Engineer: Let's start with the two sequences. The target is a type II toxin-antitoxin system toxin of the PemK/MazF family, possibly just one domain of it.
Target: MAEKSPKISPYVPNQQDIIYIDFNPSVGHEIRKRRPALVLSNQGYSRMTHLVVVAPITHAMNNSLRESGFLIRVNNDKIDGFVNPLQFFTYDFQSHHAEFVSVLDTPSFVRAKQTITDILN
The binder is a 66-residue minibinder, and this is the first template.
Starting binder: YPGESEEQKKARLREGIRQIEIVALQKSIKIVQGLIKKNAGDKESVAENKEFLQELKDQLAAVKAQ

This is the structural model for those sequences.
Amino acid sequence: MAEKSPKISPYVPNQQDIIYIDFNPSVGHEIRKRRPALVLSNQGYSRMTHLVVVAPITHAMNNSLRESGFLIRVNNDKIDGFVNPLQFFTYDFQSHHAEFVSVLDTPSFVRAKQTITDILN
Amino acid sequence: YPGESEEQKKARLREGIRQIEIVALQKSIKIVQGLIKKNAGDKESVAENKEFLQELKDQLAAVKAQ
Repeated sequence: MAEKSPKISPYVPNQQDIIYIDFNPSVGHEIRKRRPALVLSNQGYSRMTHLVVVAPITHAMNNSLRESGFLIRVNNDKIDGFVNPLQFFTYDFQSHHAEFVSVLDTPSFVRAKQTITDILN
Repeated sequence: YPGESEEQKKARLREGIRQIEIVALQKSIKIVQGLIKKNAGDKESVAENKEFLQELKDQLAAVKAQ
């Protein structure tokens, strides 16, 4: 049977979404860690590639990094932290268990995009 | 692109992101190195930023190896 009835699709990450996703381990650790992240990639990219590009949301306590102006505070009562656009990751959103949480406020997202653009230029 | 299959398009899009990741990681490494130097007197910040710097370097090596 080559054809099926349309169904409600599973979640495909949308740009500006805040999600939970399983990050690959860092050095010295052997398990994935589930962390919040900001979706940077557009939904069309994700549909085509099954990938999502994310910036982590962290509890950065480091004053020099916070005062650098790169971090974007998340103003969301579900997530408390900072978007760190100095590091982003590309993962398969299904195998890394992407889960929708909320949509980041547009002013914060615009700032995140501007910061990434400044880094790349 | 004319004549491009869907599989060729997926590969091109994936490679484009990989190249952006390499450039971004290289620039972020330089930024964090600068923060370490600028804030040398704050030993807790330096220790945390050195750990972050190593994470960025490890990630760069991994992305290049793909």
Where on the target does it sit?

Analyst: On a mixed surface. Target helices supply Y45, M48, T49, S64, L65, S68, I116, I119 and L120. Strands supply L51, V53, F89 and T90, and loops supply S26, V27, M61, N62, F70, N121 and the stretch from N84 to F88. So there are greasy patches with polar groups and exposed backbone between them. The binder lays two helices across this. Everything here, structures and effects alike, is a plausible model prediction that no experiment has checked.

Engineer: Take helix 2 first. Does the substitution E48S, an acid traded for a small hydroxyl, render the binder less effective at binding the target?

Analyst: Yes, much less effective, by prediction, so the template stays as it is. The contacts don't explain it. E48 only grazes the target's M61 and N62, while S48 is modelled with an H-bond to N62 and packing against it. On paper that is a gain. The lesson is that a new H-bond does not guarantee a better binder.

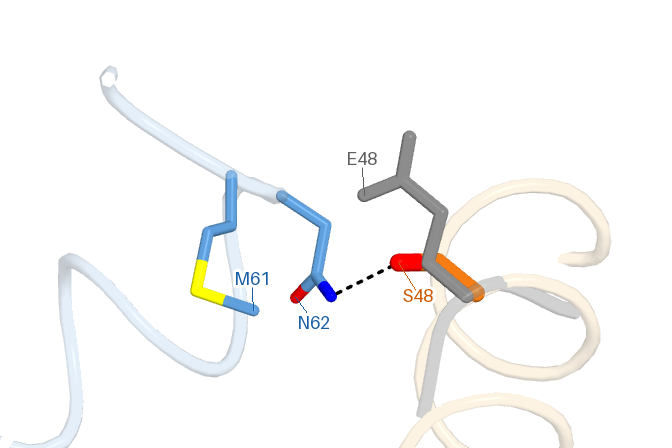
Close-up of E48S with the target's M61 and N62; the old side chain is gray, the new one orange and the target's residues blue. The close-ups each come from a single predicted structure, whose polar contacts are dashed; the text counts only contacts that most of the models share.

Engineer: Can you tell me whether S45I, also on helix 2, improves or worsens binding to the target?

Analyst: It worsens it, and the predicted drop is large. The template is unchanged. In the template, S45 makes an H-bond to the target's N62. Isoleucine's side chain is purely hydrocarbon and cannot make that bond, which is a likely reason for the loss. The model doesn't place this variant reliably, so I can't say what I45 touches instead.

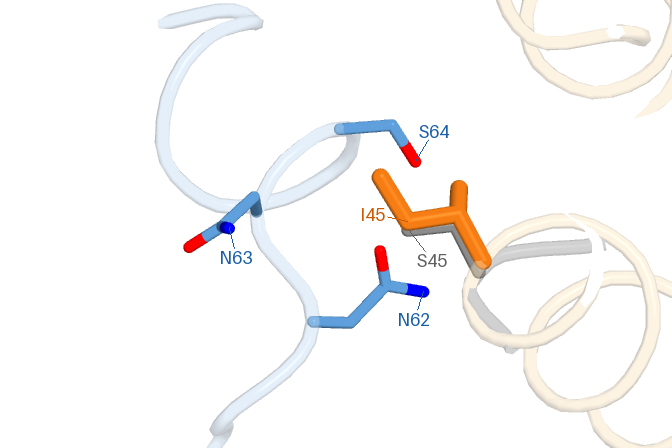
Close-up of S45I, with the variant laid onto the earlier design's pose, and the target's N62, N63 and S64.

Engineer: Now helix 1. Would E21Y, an acid replaced by a large aromatic, strengthen how the binder grips the target?

Analyst: No, it is predicted to weaken the grip, and the template stays. E21 packs against the target's F88 and H-bonds to T90, both side chain and backbone. Y21 still packs against F88 and gains an H-bond to its backbone, but both T90 bonds go, and the binder's I17 also loses its packing on T90. Around N62 and Q87, binder residues S45, E48 and Q59 pick up contacts. One possible reason for the net loss is size, since a bulky ring may fit poorly here.

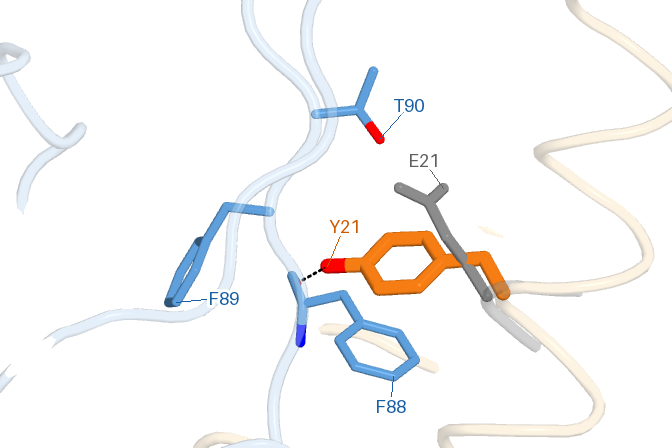
Close-up of E21Y with the target's F88, F89 and T90.

Engineer: Could Q59E, which swaps a neutral amide for an acid of similar size on helix 2, give the binder a tighter hold on the target?

Analyst: No, a much looser hold is predicted, so the template doesn't change. Q59 H-bonds to the target's Q87 and to the backbone of F88, and packs on F89. The two side chains are nearly the same size, so the added negative charge is the likely culprit. The variant has no dependable pose, so its own contacts can't be read.

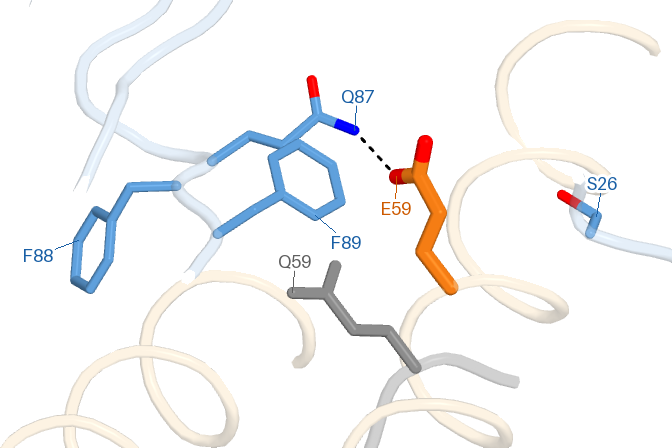
Close-up of Q59E with the target's S26, Q87, F88 and F89.

Engineer: Relative to the template, would R14Y on helix 1 be expected to raise or lower binding to the target?

Analyst: Neither; predicted binding is about the same, and the template is kept. R14 packs on the target's L51, and so does Y14. The only other change is that the binder's L35 no longer packs on S68. An aromatic ring can probably cover a leucine about as well as arginine's long chain does.

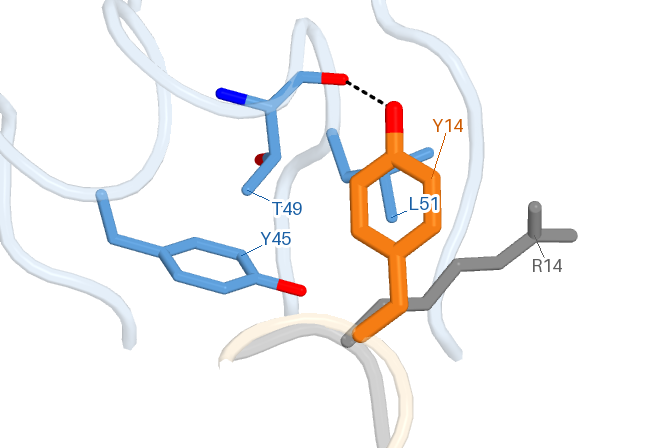
Close-up of R14Y with the target's Y45, T49 and L51.

Engineer: Same position, but greasy and without the ring. Does R14L render the binder less effective at binding the target?

Analyst: No; it is predicted to be about equally effective, and the template stays. L14 also packs on the target's L51, while K10 on the binder loses its contact with M48. Arginine, tyrosine and leucine all reach L51, so this spot seems to need neither a charge nor a ring.

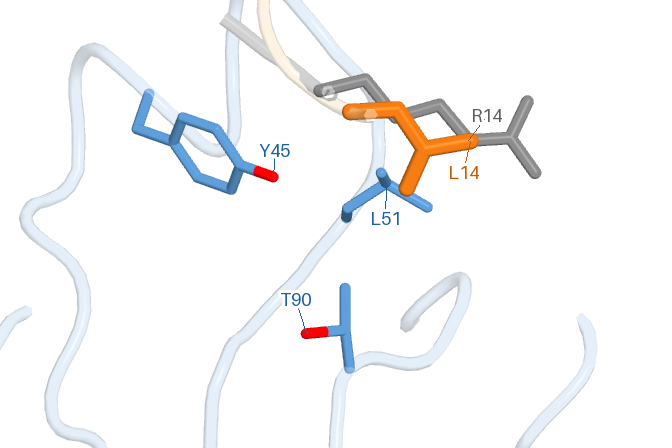
Close-up of R14L with the target's Y45, L51 and T90.

Engineer: Next, three substitutions together: K9Y and K27N on helix 1, with E55Y on helix 2. Can you tell me whether the set improves or worsens binding to the target?

Analyst: It worsens it, by a wide predicted margin, and the template stands. In the template, K9 packs on the target's M48. K27 packs on I119 and L120 and H-bonds to the backbone of L120. E55 sits only at the fringe of S26 and Q87. K27N shortens a side chain with several contacts, so it is a suspect, but nothing here separates the three. The variant's pose is too uncertain to show where the new side chains go.

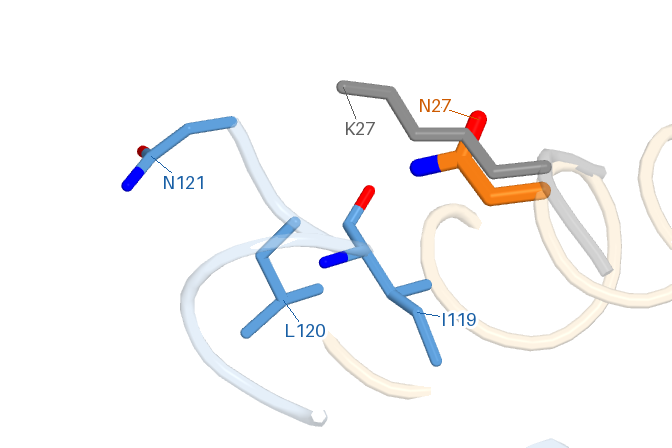
Close-up of K27N, with the variant laid onto the earlier design's pose, and the target's I119, L120 and N121.

Engineer: Back to position 9 alone. Would K9Q strengthen how the binder grips the target?

Analyst: Yes, it is predicted to strengthen binding, and the K9Q variant becomes the template. Both K9 and Q9 pack on the target's M48, so the direct contact survives. Elsewhere, the binder's E48 gains an H-bond to N62 and I17 loses its packing on T90. What changes at position 9 is charge: glutamine is polar but neutral, which may suit a spot beside a methionine better than lysine does.

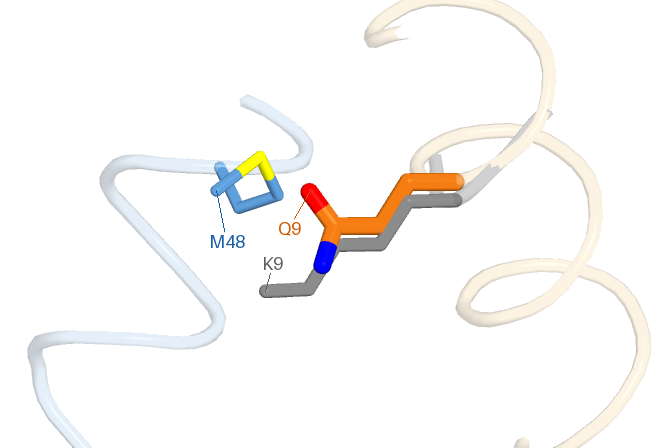
Close-up of K9Q with the target's M48.

Engineer: With Q9 in place, could E21Q give the binder a tighter hold on the target?

Analyst: Yes, a tighter hold is predicted, and E21Q joins K9Q in the template. Q21 packs on the target's F88 and H-bonds to its backbone, but gives up both of E21's bonds to T90. Binder residue Q59 gains packing on Q87, while R14 loses an H-bond to the backbone of T49 and E48 loses the one to N62. So the H-bond count falls while predicted binding improves. Removing the negative charge without adding bulk is a reasonable explanation, though only an inference.

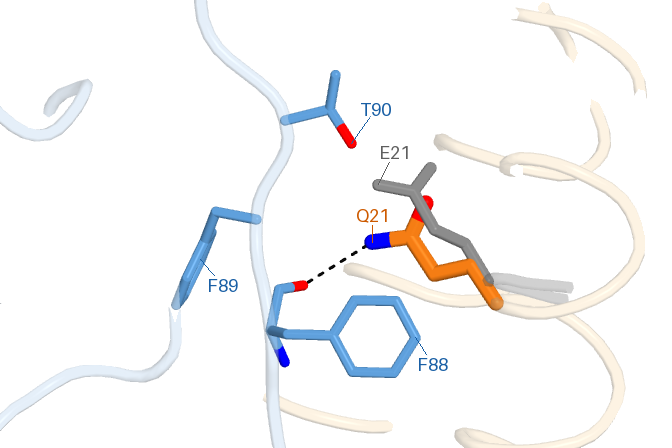
Close-up of E21Q with the target's F88, F89 and T90.

Engineer: Let's test position 9 in reverse. Relative to the new template, would Q9K be expected to raise or lower binding to the target?

Analyst: Lower it, most likely, so Q9 stays. K9 packs on the target's M48 just as Q9 does. The binder's E48 regains its H-bond to N62 but loses its packing there. With the direct contact the same both ways, the returning positive charge is again the simplest explanation. The preference for glutamine now holds in two versions of the binder.

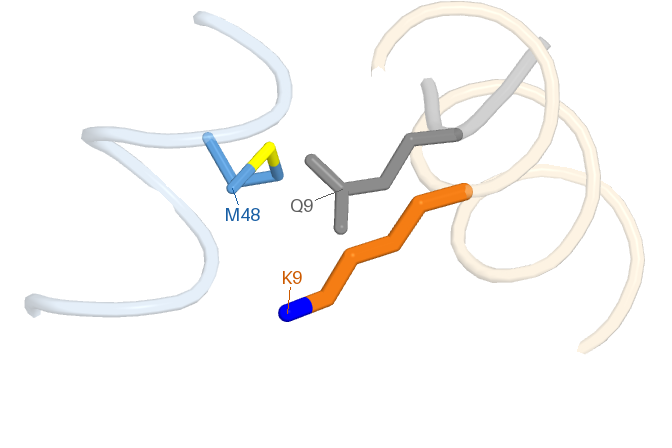
Close-up of Q9K with the target's M48.

Engineer: Does N49L, a polar residue made greasy on helix 2, render the binder less effective at binding the target?

Analyst: No; predicted binding is about equal, and the template is unchanged. N49 H-bonds to the target's N62 and S64. L49 loses both bonds but packs on N62. Meanwhile the binder's N39 gains an H-bond to S64, and L35 loses its packing on L65. The new contacts may roughly offset the lost ones.

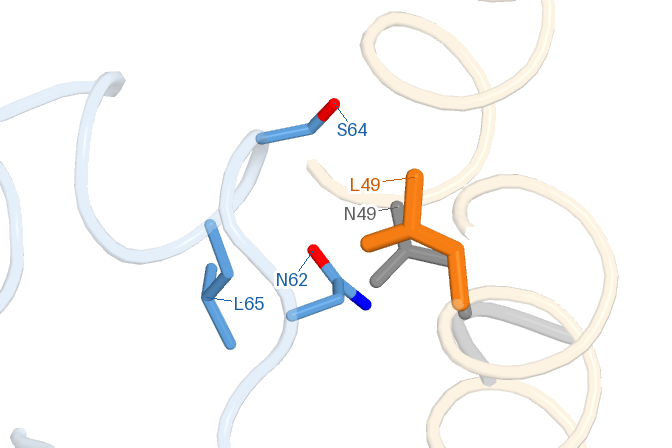
Close-up of N49L with the target's N62, S64 and L65.

Engineer: Another set of three: E6K and A24H on helix 1, Q59H on helix 2. Can you tell me whether it improves or worsens binding to the target?

Analyst: It improves it, by prediction, and all three substitutions enter the template. Position 6 has no lasting contact with the target before or after. A24 touches only F88, whereas H24 packs on L86, Q87, F88, I119 and L120 and H-bonds to the backbone of P85. H59 keeps the H-bond to Q87 and the packing on Q87 and F89, but loses Q59's bond to the backbone of F88. On helix 1, I31 adds packing on I119, while F52 on helix 2 lets go of Q87. A24H brings the most new contact, plausibly because histidine is larger than alanine and polar too, but the three were never separated, so none can claim the gain.

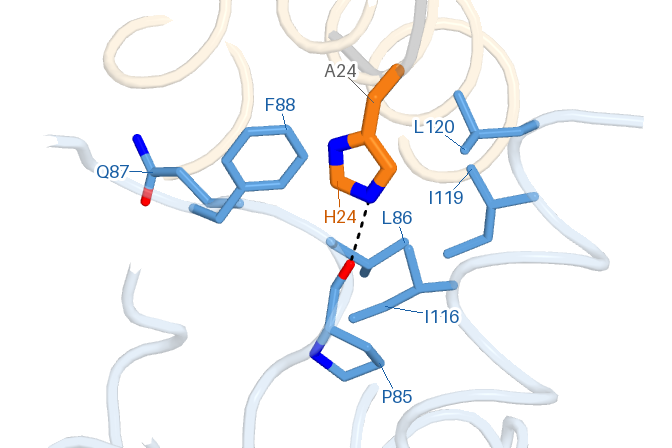
Close-up of A24H with the target's P85, L86, Q87, F88, I116, I119 and L120.

Engineer: On that template, would R14L, S28I and D58K together strengthen how the binder grips the target?

Analyst: No, the grip is predicted to weaken badly, and the template stays. R14 packs on the target's L51. S28 packs on L86 and H-bonds to its backbone, and D58 packs on V27. R14L was neutral alone in an earlier template, so S28I and D58K draw more suspicion: one removes a hydroxyl that H-bonds, the other reverses a charge. The trio can't settle which matters, and the model offers no trustworthy pose for it.

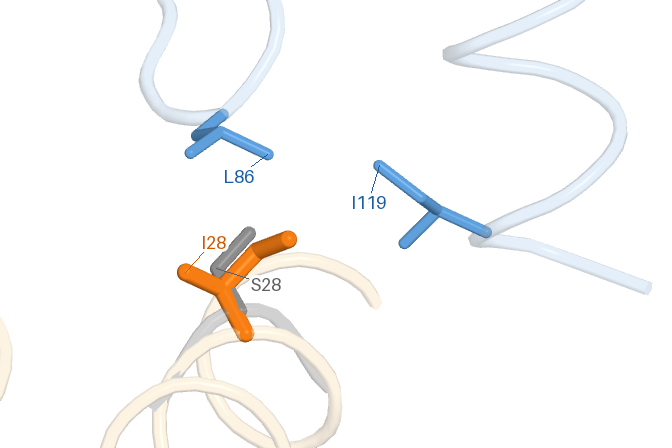
Close-up of S28I with the target's L86 and I119.

Engineer: Could L13M, one greasy side chain for another on helix 1, give the binder a tighter hold on the target?

Analyst: No, the predicted hold stays similar, and L13 remains. L13 packs on the target's M48 and T49; M13 does the same and also reaches Y45. Leucine and methionine are close in size and both hydrophobic, which fits the flat result.

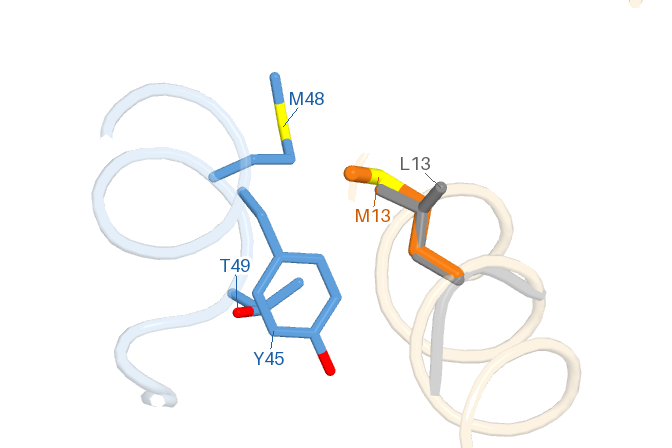
Close-up of L13M with the target's Y45, M48 and T49.

Engineer: Then R14Q and N39R on helix 1 with L56E on helix 2. Relative to the template, would the set be expected to raise or lower binding to the target?

Analyst: Lower it, most likely, and by a lot, so the template holds. The binder is also modelled in a different pose. In the template, R14 packs on the target's L51, N39 on S64 and L56 on Q87. In the new pose, Q14 and E56 have no lasting contact. R39 forms a salt bridge with D17, H-bonds to the backbone of Q15 and packs on Q16 and V103, all away from the original site. Putting a charge in place of greasy L56 may contribute, but the set doesn't isolate it.

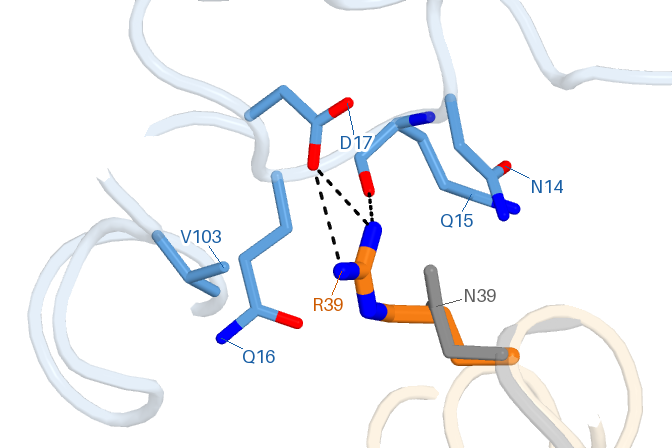
Close-up of N39R, with the old binder laid onto the new pose, and the target's N14, Q15, Q16, D17 and V103.

Engineer: Position 56 alone, then. Does L56V render the binder less effective at binding the target?

Analyst: No; it is predicted to be about equally effective, and the template keeps L56. V56 still packs on the target's Q87, and the binder's F52 packs there too. Valine is smaller than leucine but still greasy, and that seems to be enough.

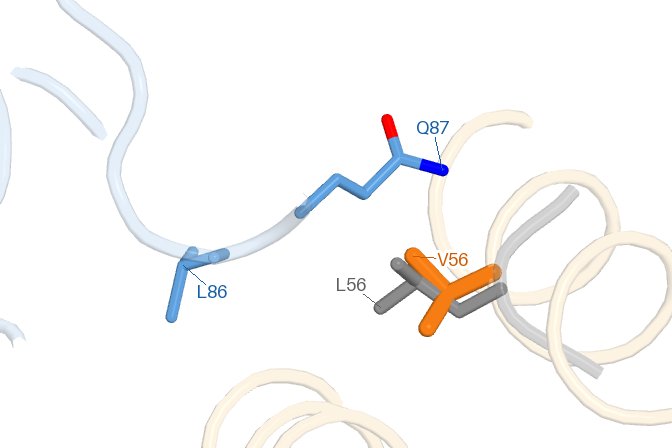
Close-up of L56V with the target's L86 and Q87.

Engineer: And with no side chain at all? Can you tell me whether L56G improves or worsens binding to the target?

Analyst: It worsens it, with a large predicted drop, so the template stands. G56 has no steady contact with the target. F52 gains packing on Q87, but H59 loses its H-bond to that residue. Glycine has no side chain to pack with, which is the likely reason.

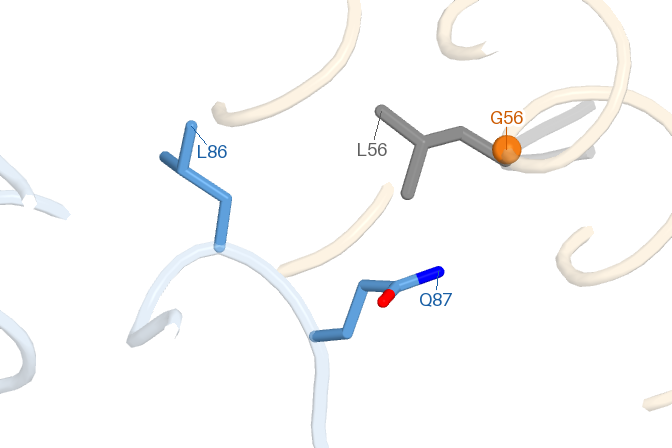
Close-up of L56G with the target's L86 and Q87.

Engineer: So which design is the overall best?

Analyst: The template carrying E6K, K9Q, E21Q, A24H and Q59H. It is predicted to bind far better than the starting binder, and its modelled interface is confident.
Final binder: YPGESKEQQKARLREGIRQIQIVHLQKSIKIVQGLIKKNAGDKESVAENKEFLQELKDHLAAVKAQ

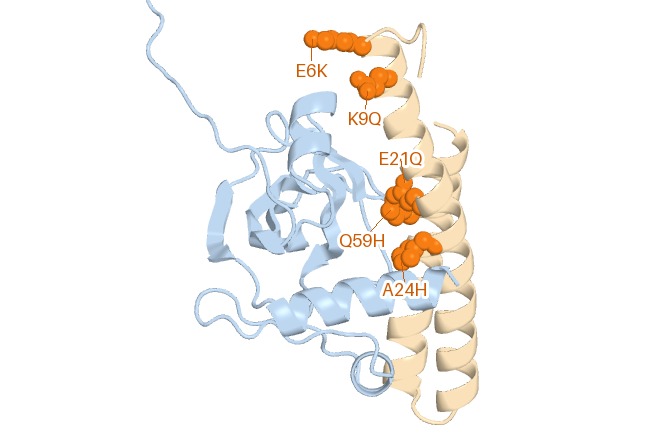
The whole final complex, with the target pale blue, the binder pale orange and the side chains that differ from the start shown as orange spheres.

Engineer: What does this target want from a binder?

Analyst: On helix 1, the predictions favor a neutral polar residue at position 9, beside the target's M48: glutamine beats lysine in both directions. Position 21, by F88, favors glutamine over glutamate, and tyrosine does worse than glutamate. Position 13 wants a greasy side chain, with leucine and methionine equivalent. Position 14 is forgiving, since arginine, tyrosine and leucine all cover L51. Histidine at 24 looks promising between L86 and L120, but its benefit was never isolated.

On helix 2, keep S45 and E48 near N62, even though the contacts don't explain why E48 matters. Position 49 accepts asparagine or leucine. Position 56 needs a greasy side chain against Q87, and leucine or valine will do. Position 59 suits a neutral side chain that can H-bond to Q87: glutamine works, and histidine came in with a winning set.

As for what to avoid, the clearest cases are isoleucine at 45, serine at 48, glycine at 56 and glutamate at 59. Be wary of changing K27, S28, N39 or D58, though those were altered only within sets that failed. And don't judge a substitution by its H-bonds alone: E48S gains one and is predicted to be much worse, while E21Q has fewer and is predicted to be better.